# Nanobody substitutions against a bacterial response regulator

Target sequence: MANLLVIDDEESIRFSFSKFLTAEGHKVLTAKDYREALTRMDEAEFELILADIFLGDGWGIDILREVMRRNLKTRVIIMTAYPSAETLQDSFRMHAVDYLVKPLKQDGLIHSVNKALQI

Starting nanobody, numbered sequentially along the chain: QVQLQESGGGLVQAGGSLRLSCAVSGSTFTAYMMGWYRQAPGKQREFVASIIWNGRTFYRDSVKGRFTISRDNAKNTVYLQMNSLKPEDTAVYYCNAKTFSASGLGEPYSYWGQGTQVTVSS

Folding the sequences together gives this model.
């Protein structure tokens, strides 16, 4: 249905989100960090990226910049376990379509993805 | 206007230790993430370690257990303790700071230091 990229340093998040979204009929790739995410973006196009805001070797803001720099139609959801007013405001200023607080339940994740894909 | 100054580099024998420091100066500091990167001659700059504002740390796999990143908020300084050094750790080490703007006064920024040379001899 859609090509999705999930970027998160935690294997359990990558596994569970991939499982939930694949069950919804999507094609899901994962990346554990910023460098791997760039490799995925070089190799494929995505309708939606879900990116943790802190990736160790980079941050989700740079994913938003890369989408803009490449002039992609890709939508980006920022995720975080550490919400703050600053990260929320800057995520939307950089054109994130949503900002999600982890942990997410399966139905909450699917709802947010459907909203971002406008389905 | 944020400025980063690295120190603590030098020459050390394999198995030795060094402690790098990165002093942060300038206007109001709200770095959400600070880190260390390194670049050996002829190679791309690579991630070494980072620390976010709440103390969570990240490490490149090849340095886990040998390197420790820490932050002293009172001194506005980030440290990289490097133990059990290997010749493959030889590189220029760069400090990085990432900041968010809460007020819309500017875009989020990534700032870099000038680097400090670390050389590990056999």
């Amino acid at each position: 249905m859609a090509n999705l990229l999930v970027i998160d340093d935690e294997e359990s998040i990558r596994f569970s989100f991939s499982k939930f979204l694949t069950a919804e009929g999507h094609k899901v790739l994962t990346a554990k960090d910023y460098r791997e995410a760039l490799t995925r973006m070089d190799e494929a196009e995505f309708e939606l990226i879900l990116a943790d805001i802190f990736l160790g070797d980079g941050w989700g803001i740079d994913i938003l910049r890369e989408v803009m720099r490449r002039n992609l139609k890709t939508r980006v959801i920022i995720m975080t376990a550490y919400p703050s007013a600053e990260t929320l405001q800057d995520s939307f200023r950089m054109h994130a379509v949503d900002y999600l607080v982890k942990p997410l339940k399966q139905d909450g994740l699917i709802h947010s993805v459907n909203k971002a894909l406008q389905i | 206007q944020v400025q980063l100054q690295e120190s603590g580099g030098g020459l050390v024998q394999a198995g030795g230790s060094l402690r790098l420091s990165c002093a942060v100066s300038g206007s109001t500091f709200t770095a959400y993430m600070m880190g260390w990167y390194r670049q050996a001659p002829g190679k791309q700059r690579e991630f070494v370690a980072s620390i976010i504002w709440n103390g969570r740390t990240f490490y490149r796999d090849s340095v886990k257990g040998r390197f420790t990143i820490s932050r002293d908020n009172a001194k506005n300084t980030v440290y990289l303790q490097m133990n059990s050094l290997k010749p493959e750790d030889t590189a220029v080490y760069y400090c990085n700071a990432k900041t968010f703007s809460a007020s819309g006064l500017g875009e989020p920024y990534s700032y870099w230091g000038q680097g400090t040379q670390v050389t590990v001899s056999s």

All structures and binding outcomes here are predicted, and none has been measured.

## Round 1: F58Y

F58Y in CDR2 is expected to give a stronger binder than the starting design, and the variant becomes the parent. Both rings rest against target G56, so the contacts do not explain the gain. The added hydroxyl may suit the polar surroundings.

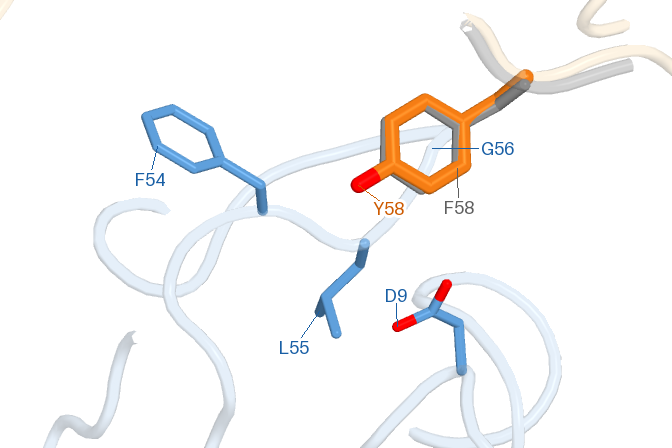
F58Y near target D9, F54, L55 and G56, with the old side chain gray, the new one orange and target residues blue. These views use one predicted model apiece and draw its polar contacts as dashes; a bond that most other predictions lack is treated as absent in the text.

## Round 2: Y109V

With Y109V in CDR3, a much weaker binder is expected. Y109 only grazes target W59, yet the valine variant cannot be placed reliably on the target. A β-branched residue may disturb the loop's shape.

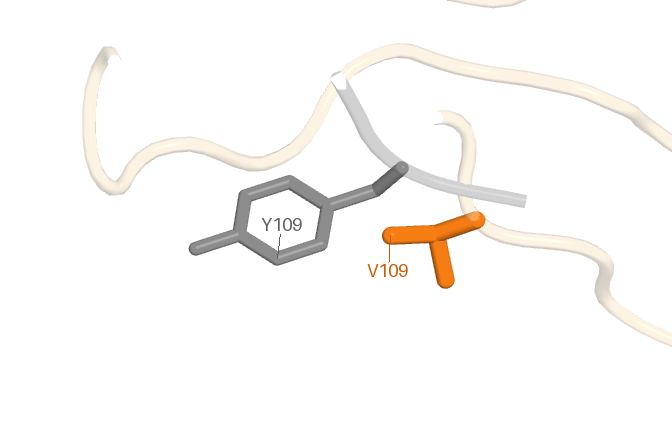
Y109V, with no target residue close enough to draw.

## Round 3: R56F

R56F in CDR2 is expected to weaken binding sharply. R56 forms a salt bridge with target D9 and a hydrogen bond to target Y82. Phenylalanine can make neither and only brushes target F54 and Y82, suggesting that this acidic corner needs a positive partner.

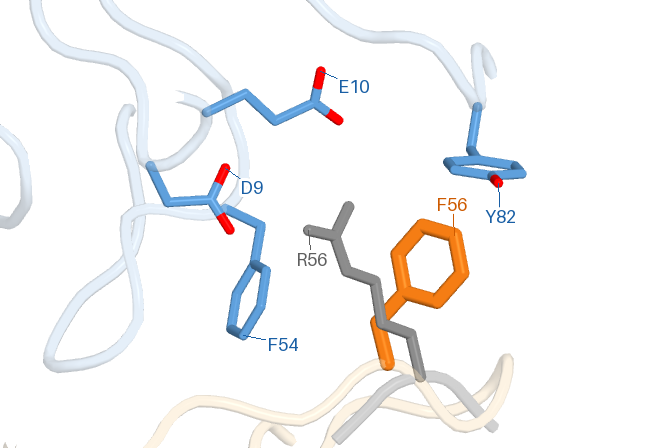
R56F beside target D9, E10, F54 and Y82.

## Round 4: N54F, R56K and L105G

Together, N54F, R56K and L105G make a predicted weaker binder. The new phenylalanine keeps the contact with target Y82, while K56 pairs with target D9 and E10 but gives up arginine's hold on Y82. Position 105 in CDR3 makes no lasting contact either way. The loss cannot be assigned to one substitution.

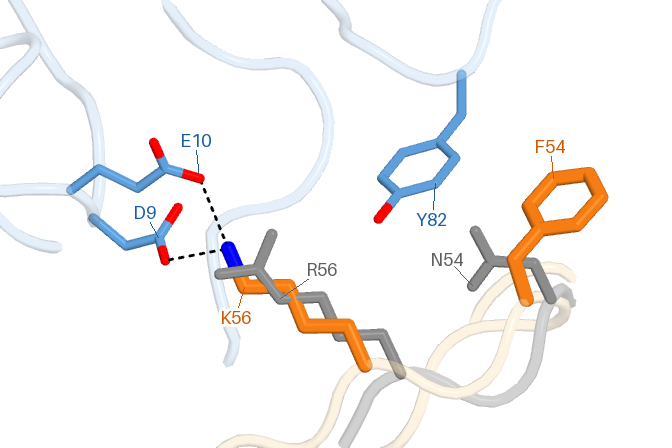
N54F and R56K with target D9, E10 and Y82.

## Round 5: Y32R

A far weaker binder is expected from Y32R in CDR1. Y32 lies against target F54, W59, E86 and T87 and hydrogen bonds to the last two. Arginine keeps only a salt bridge to E86, and the pose shifts. The long cation apparently fits poorly despite its complementary charge.

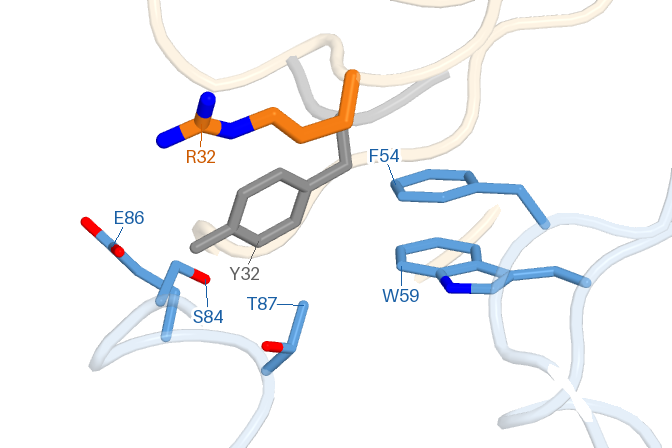
Y32R among target F54, W59, S84, E86 and T87.

## Round 6: Y58L

Y58L is expected to bind much more weakly than the parent. The tyrosine covers target G56, whereas leucine leaves the complex without a dependable model. Glycine exposes its backbone, which a flat ring probably covers better than a branched chain.

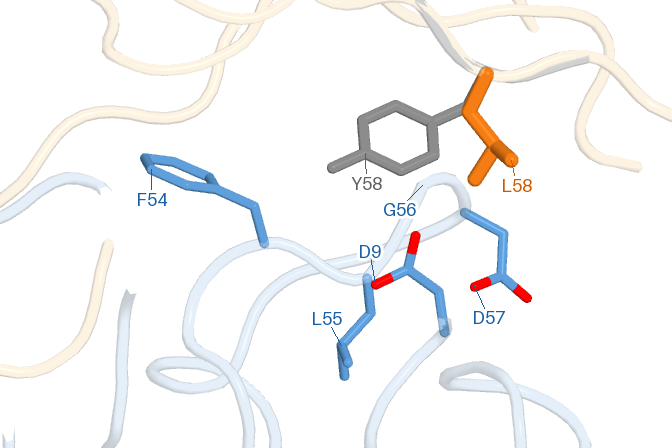
Y58L laid onto the parent's pose, near target D9, F54, L55, G56 and D57.

## Round 7: Y58S

Y58S also gives a predicted weaker binder, though less severely than leucine. Serine touches target F54 as well as G56, but binder I52 loses target Y82 and binder Y32 no longer rests on target E86. A hydroxyl alone seems unable to replace the ring.

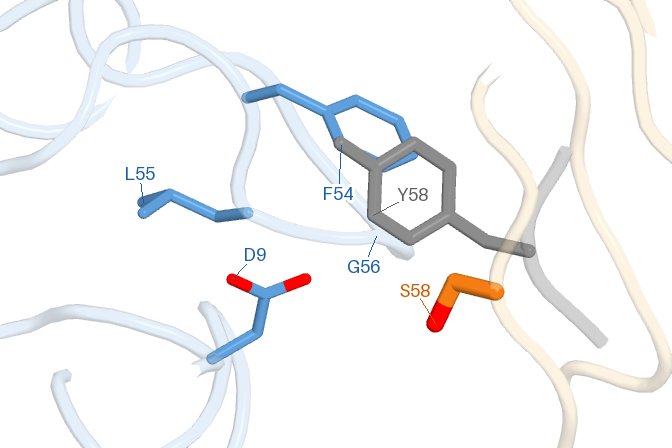
Y58S beside target D9, F54, L55 and G56.

## Round 8: K98V

Predicted binding falls steeply with K98V in CDR3. K98 lies along target G58 and W59, and no trustworthy pose emerges with valine. The shorter side chain probably cannot reach across the tryptophan as lysine's methylenes do.

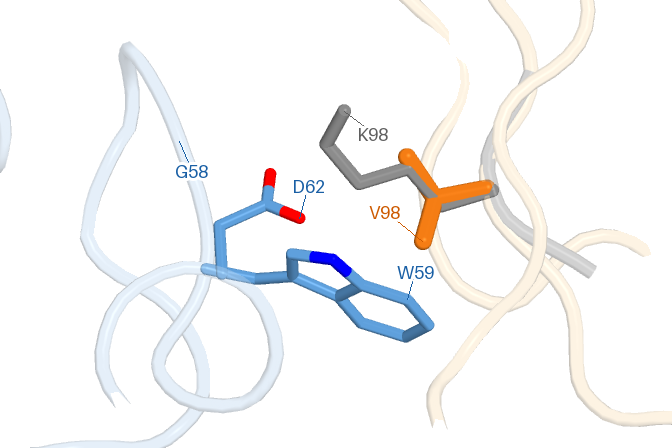
K98V laid onto the parent's pose, near target G58, W59 and D62.

## Round 9: P108W

P108W in CDR3 is expected to be a much weaker binder. Proline nestles against target W59 and I61, while the tryptophan variant has no convincing placement. Excess bulk or the loss of proline's backbone restraint could be responsible.

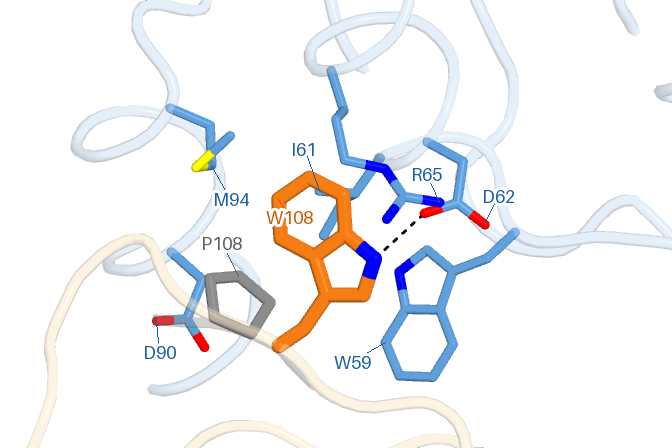
P108W with target W59, I61, D62, R65, D90 and M94.

## Round 10: F100L

The prediction for F100L in CDR3 is a weaker binder. Leucine keeps phenylalanine's contacts with target E86 and D90 and adds W59 and T87. However, binder Y32 loses target F54 and binder K98 loses target G58, so the larger ring may seat its neighbors better.

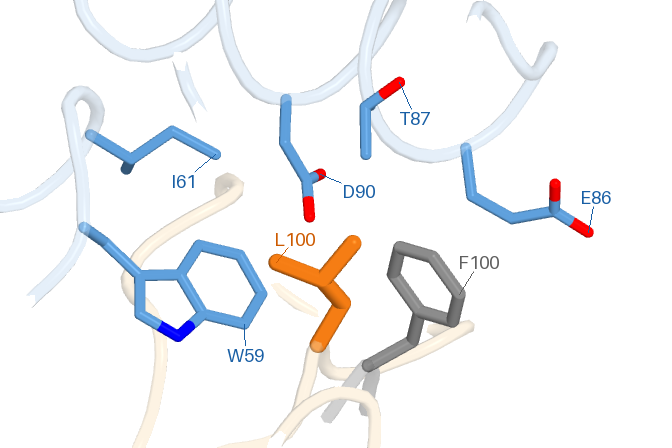
F100L among target W59, I61, E86, T87 and D90.

## Round 11: K98D, F100Q and P108E

Combining K98D, F100Q and P108E is expected to weaken binding greatly. The parent residues cover target G58, W59, I61, E86 and D90, and the variant finds no reliable pose. Polar and acidic groups plausibly suit this greasy, acid-rimmed patch poorly, though their effects cannot be separated.

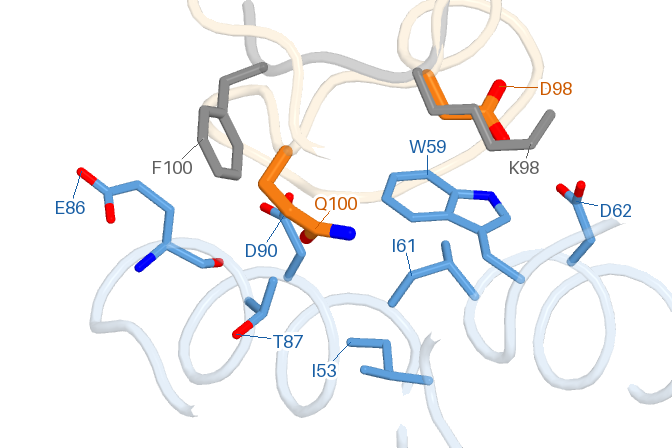
K98D and F100Q laid onto the parent's pose, near target I53, W59, I61, D62, E86, T87 and D90.

## Round 12: N54Q

N54Q in CDR2 yields a predicted stronger binder and is carried forward. Both amides rest on target Y82. The new contacts are hydrogen bonds in CDR3, from binder S101 to target D90 and from the backbone of binder G106 to target R93. The longer side chain may subtly reseat the nanobody.

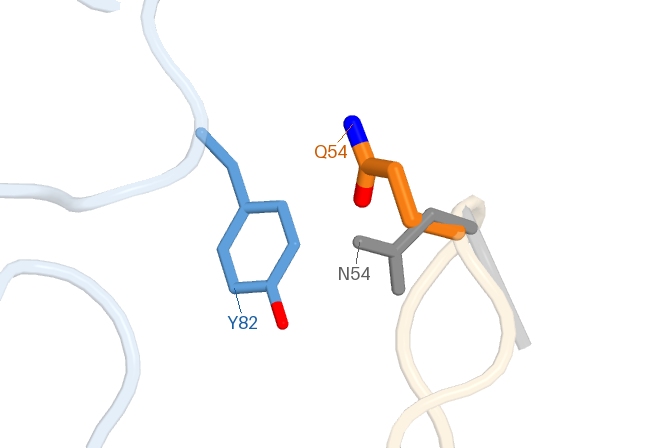
N54Q beside target Y82.

## Round 13: Y32E

Y32E is expected to bind about as well as the parent, which is retained. Glutamate keeps the contact with target F54, but loses T87 and trades a hydrogen bond to target E86 for a nearby like charge. The contacts do not explain this tolerance, but the ring appears dispensable.

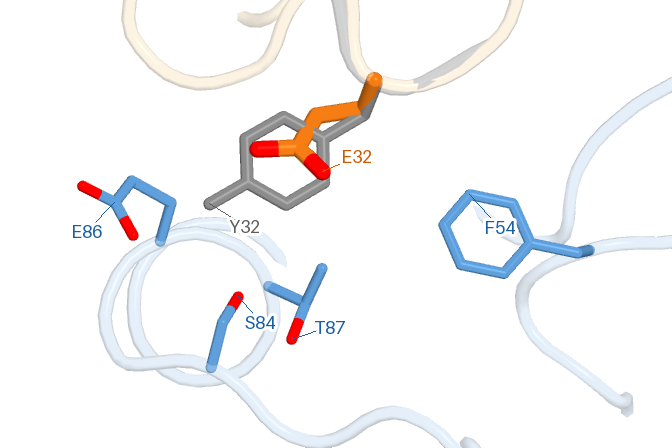
Y32E with target F54, S84, E86 and T87.

## Round 14: R56K, L105G and Y109Q

With R56K, L105G and Y109Q, a stronger binder is expected, and all three enter the parent. K56 preserves the salt bridges to target D9 and E10 and the contact with Y82. G105 and Q109 skim target R93 and W59 respectively, and binder E107 gains a salt bridge to target R65. Round 4 shares two of these substitutions, but differences at both 54 and 109 prevent crediting any one.

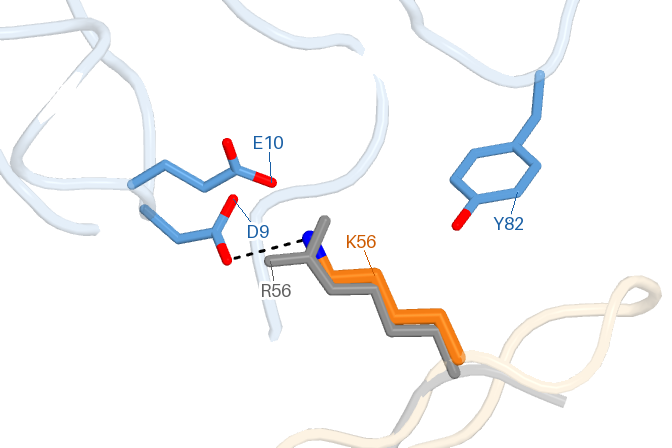
R56K with target D9, E10 and Y82.

## Round 15: Y58L

On the current parent, Y58L is again expected to be a far weaker binder. Y58 now spans target D9, L55 and G56, and leucine once more gives no credible complex. This supports a preference for a flat ring here.

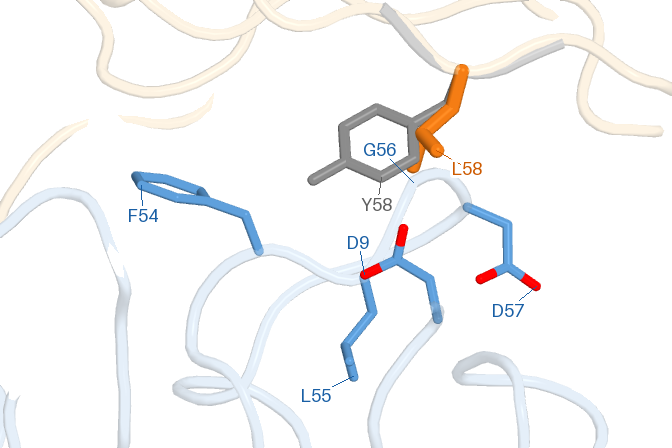
Y58L laid onto the parent's pose, beside target D9, F54, L55, G56 and D57.

## Round 16: S103G

S103G in CDR3 leaves predicted binding essentially unchanged and is not kept. Neither residue engages the target consistently, which likely explains the indifference.

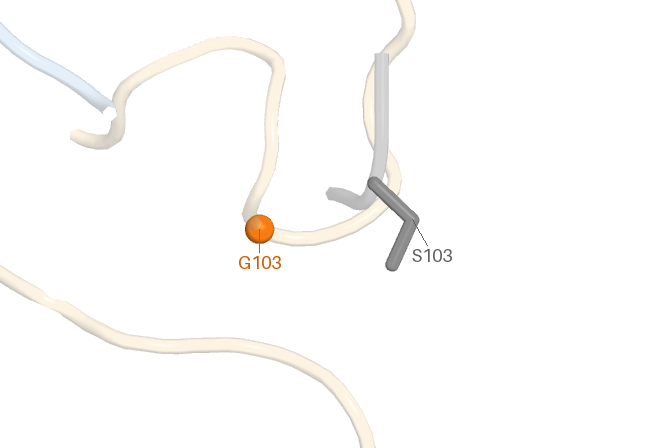
S103G with the parent laid onto the new pose, and no target residue close enough to draw.

## Round 17: S50D

A much weaker binder is predicted for S50D in CDR2. S50 hydrogen bonds to the backbone of target G56, while the aspartate variant has no settled pose. A carboxylate normally cannot donate a hydrogen bond, and it may also repel target D57.

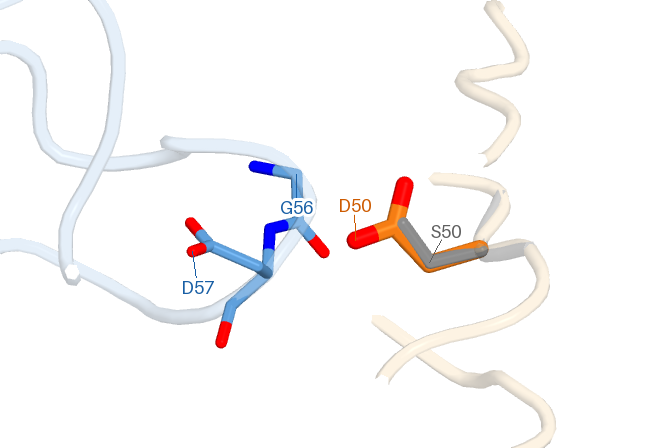
S50D laid onto the parent's pose, near target G56 and D57.

## Round 18: Y32R, K98R and G106K

Y32R, K98R and G106K together are expected to bind far more weakly. R32 forms a salt bridge with target E86, R98 forms one with target D62 while losing G58, and position 106 still only grazes target R93. Meanwhile, binder F100 loses target I61, and binder S101 and P108 lose hydrogen bonds to target R93 and R65. Y32R is unfavorable alone in round 5, but its share here is unknown.

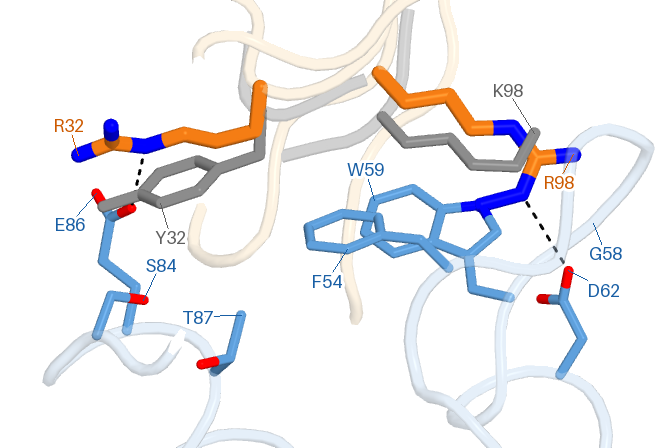
Y32R and K98R with target F54, G58, W59, D62, S84, E86 and T87.

## The final design

The best design comes from round 14 and carries N54Q, R56K, F58Y, L105G and Y109Q. It is expected to be a much stronger binder than the start, and its interface is modelled with confidence.

Final sequence: QVQLQESGGGLVQAGGSLRLSCAVSGSTFTAYMMGWYRQAPGKQREFVASIIWQGKTYYRDSVKGRFTISRDNAKNTVYLQMNSLKPEDTAVYYCNAKTFSASGGGEPQSYWGQGTQVTVSS

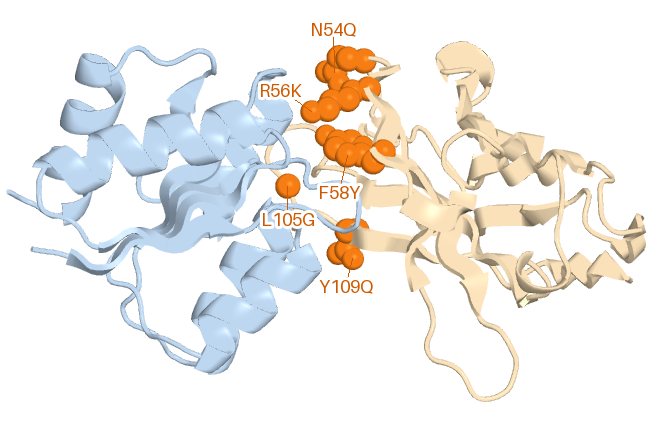
The final complex, with the target pale blue, the binder pale orange and side chains that differ from the start as orange spheres.

## What this target wants

Along the target loop from F54 to W59, the predictions favor close backbone recognition: tyrosine at binder 58, a small hydrogen-bond donor at 50 and lysine's long chain at 98. Framework Y37 and F47 also meet this loop, though neither is varied. Target D9 and E10 favor lysine or arginine at binder 56, with glutamine at 54 against target Y82.

Around target W59 and I61, the models prefer an aromatic residue at binder 100 and proline at 108. Binder S101 and E107 add polar links to target D90, R93 and R65. Binder 32 tolerates glutamate, and 103 tolerates glycine.

The predictions argue against leucine or serine at binder 58, aspartate at 50, an uncharged ring at 56, valine at 98 or 109, tryptophan at 108 and arginine at 32. New salt bridges do not appear to compensate for disturbing the surrounding fit.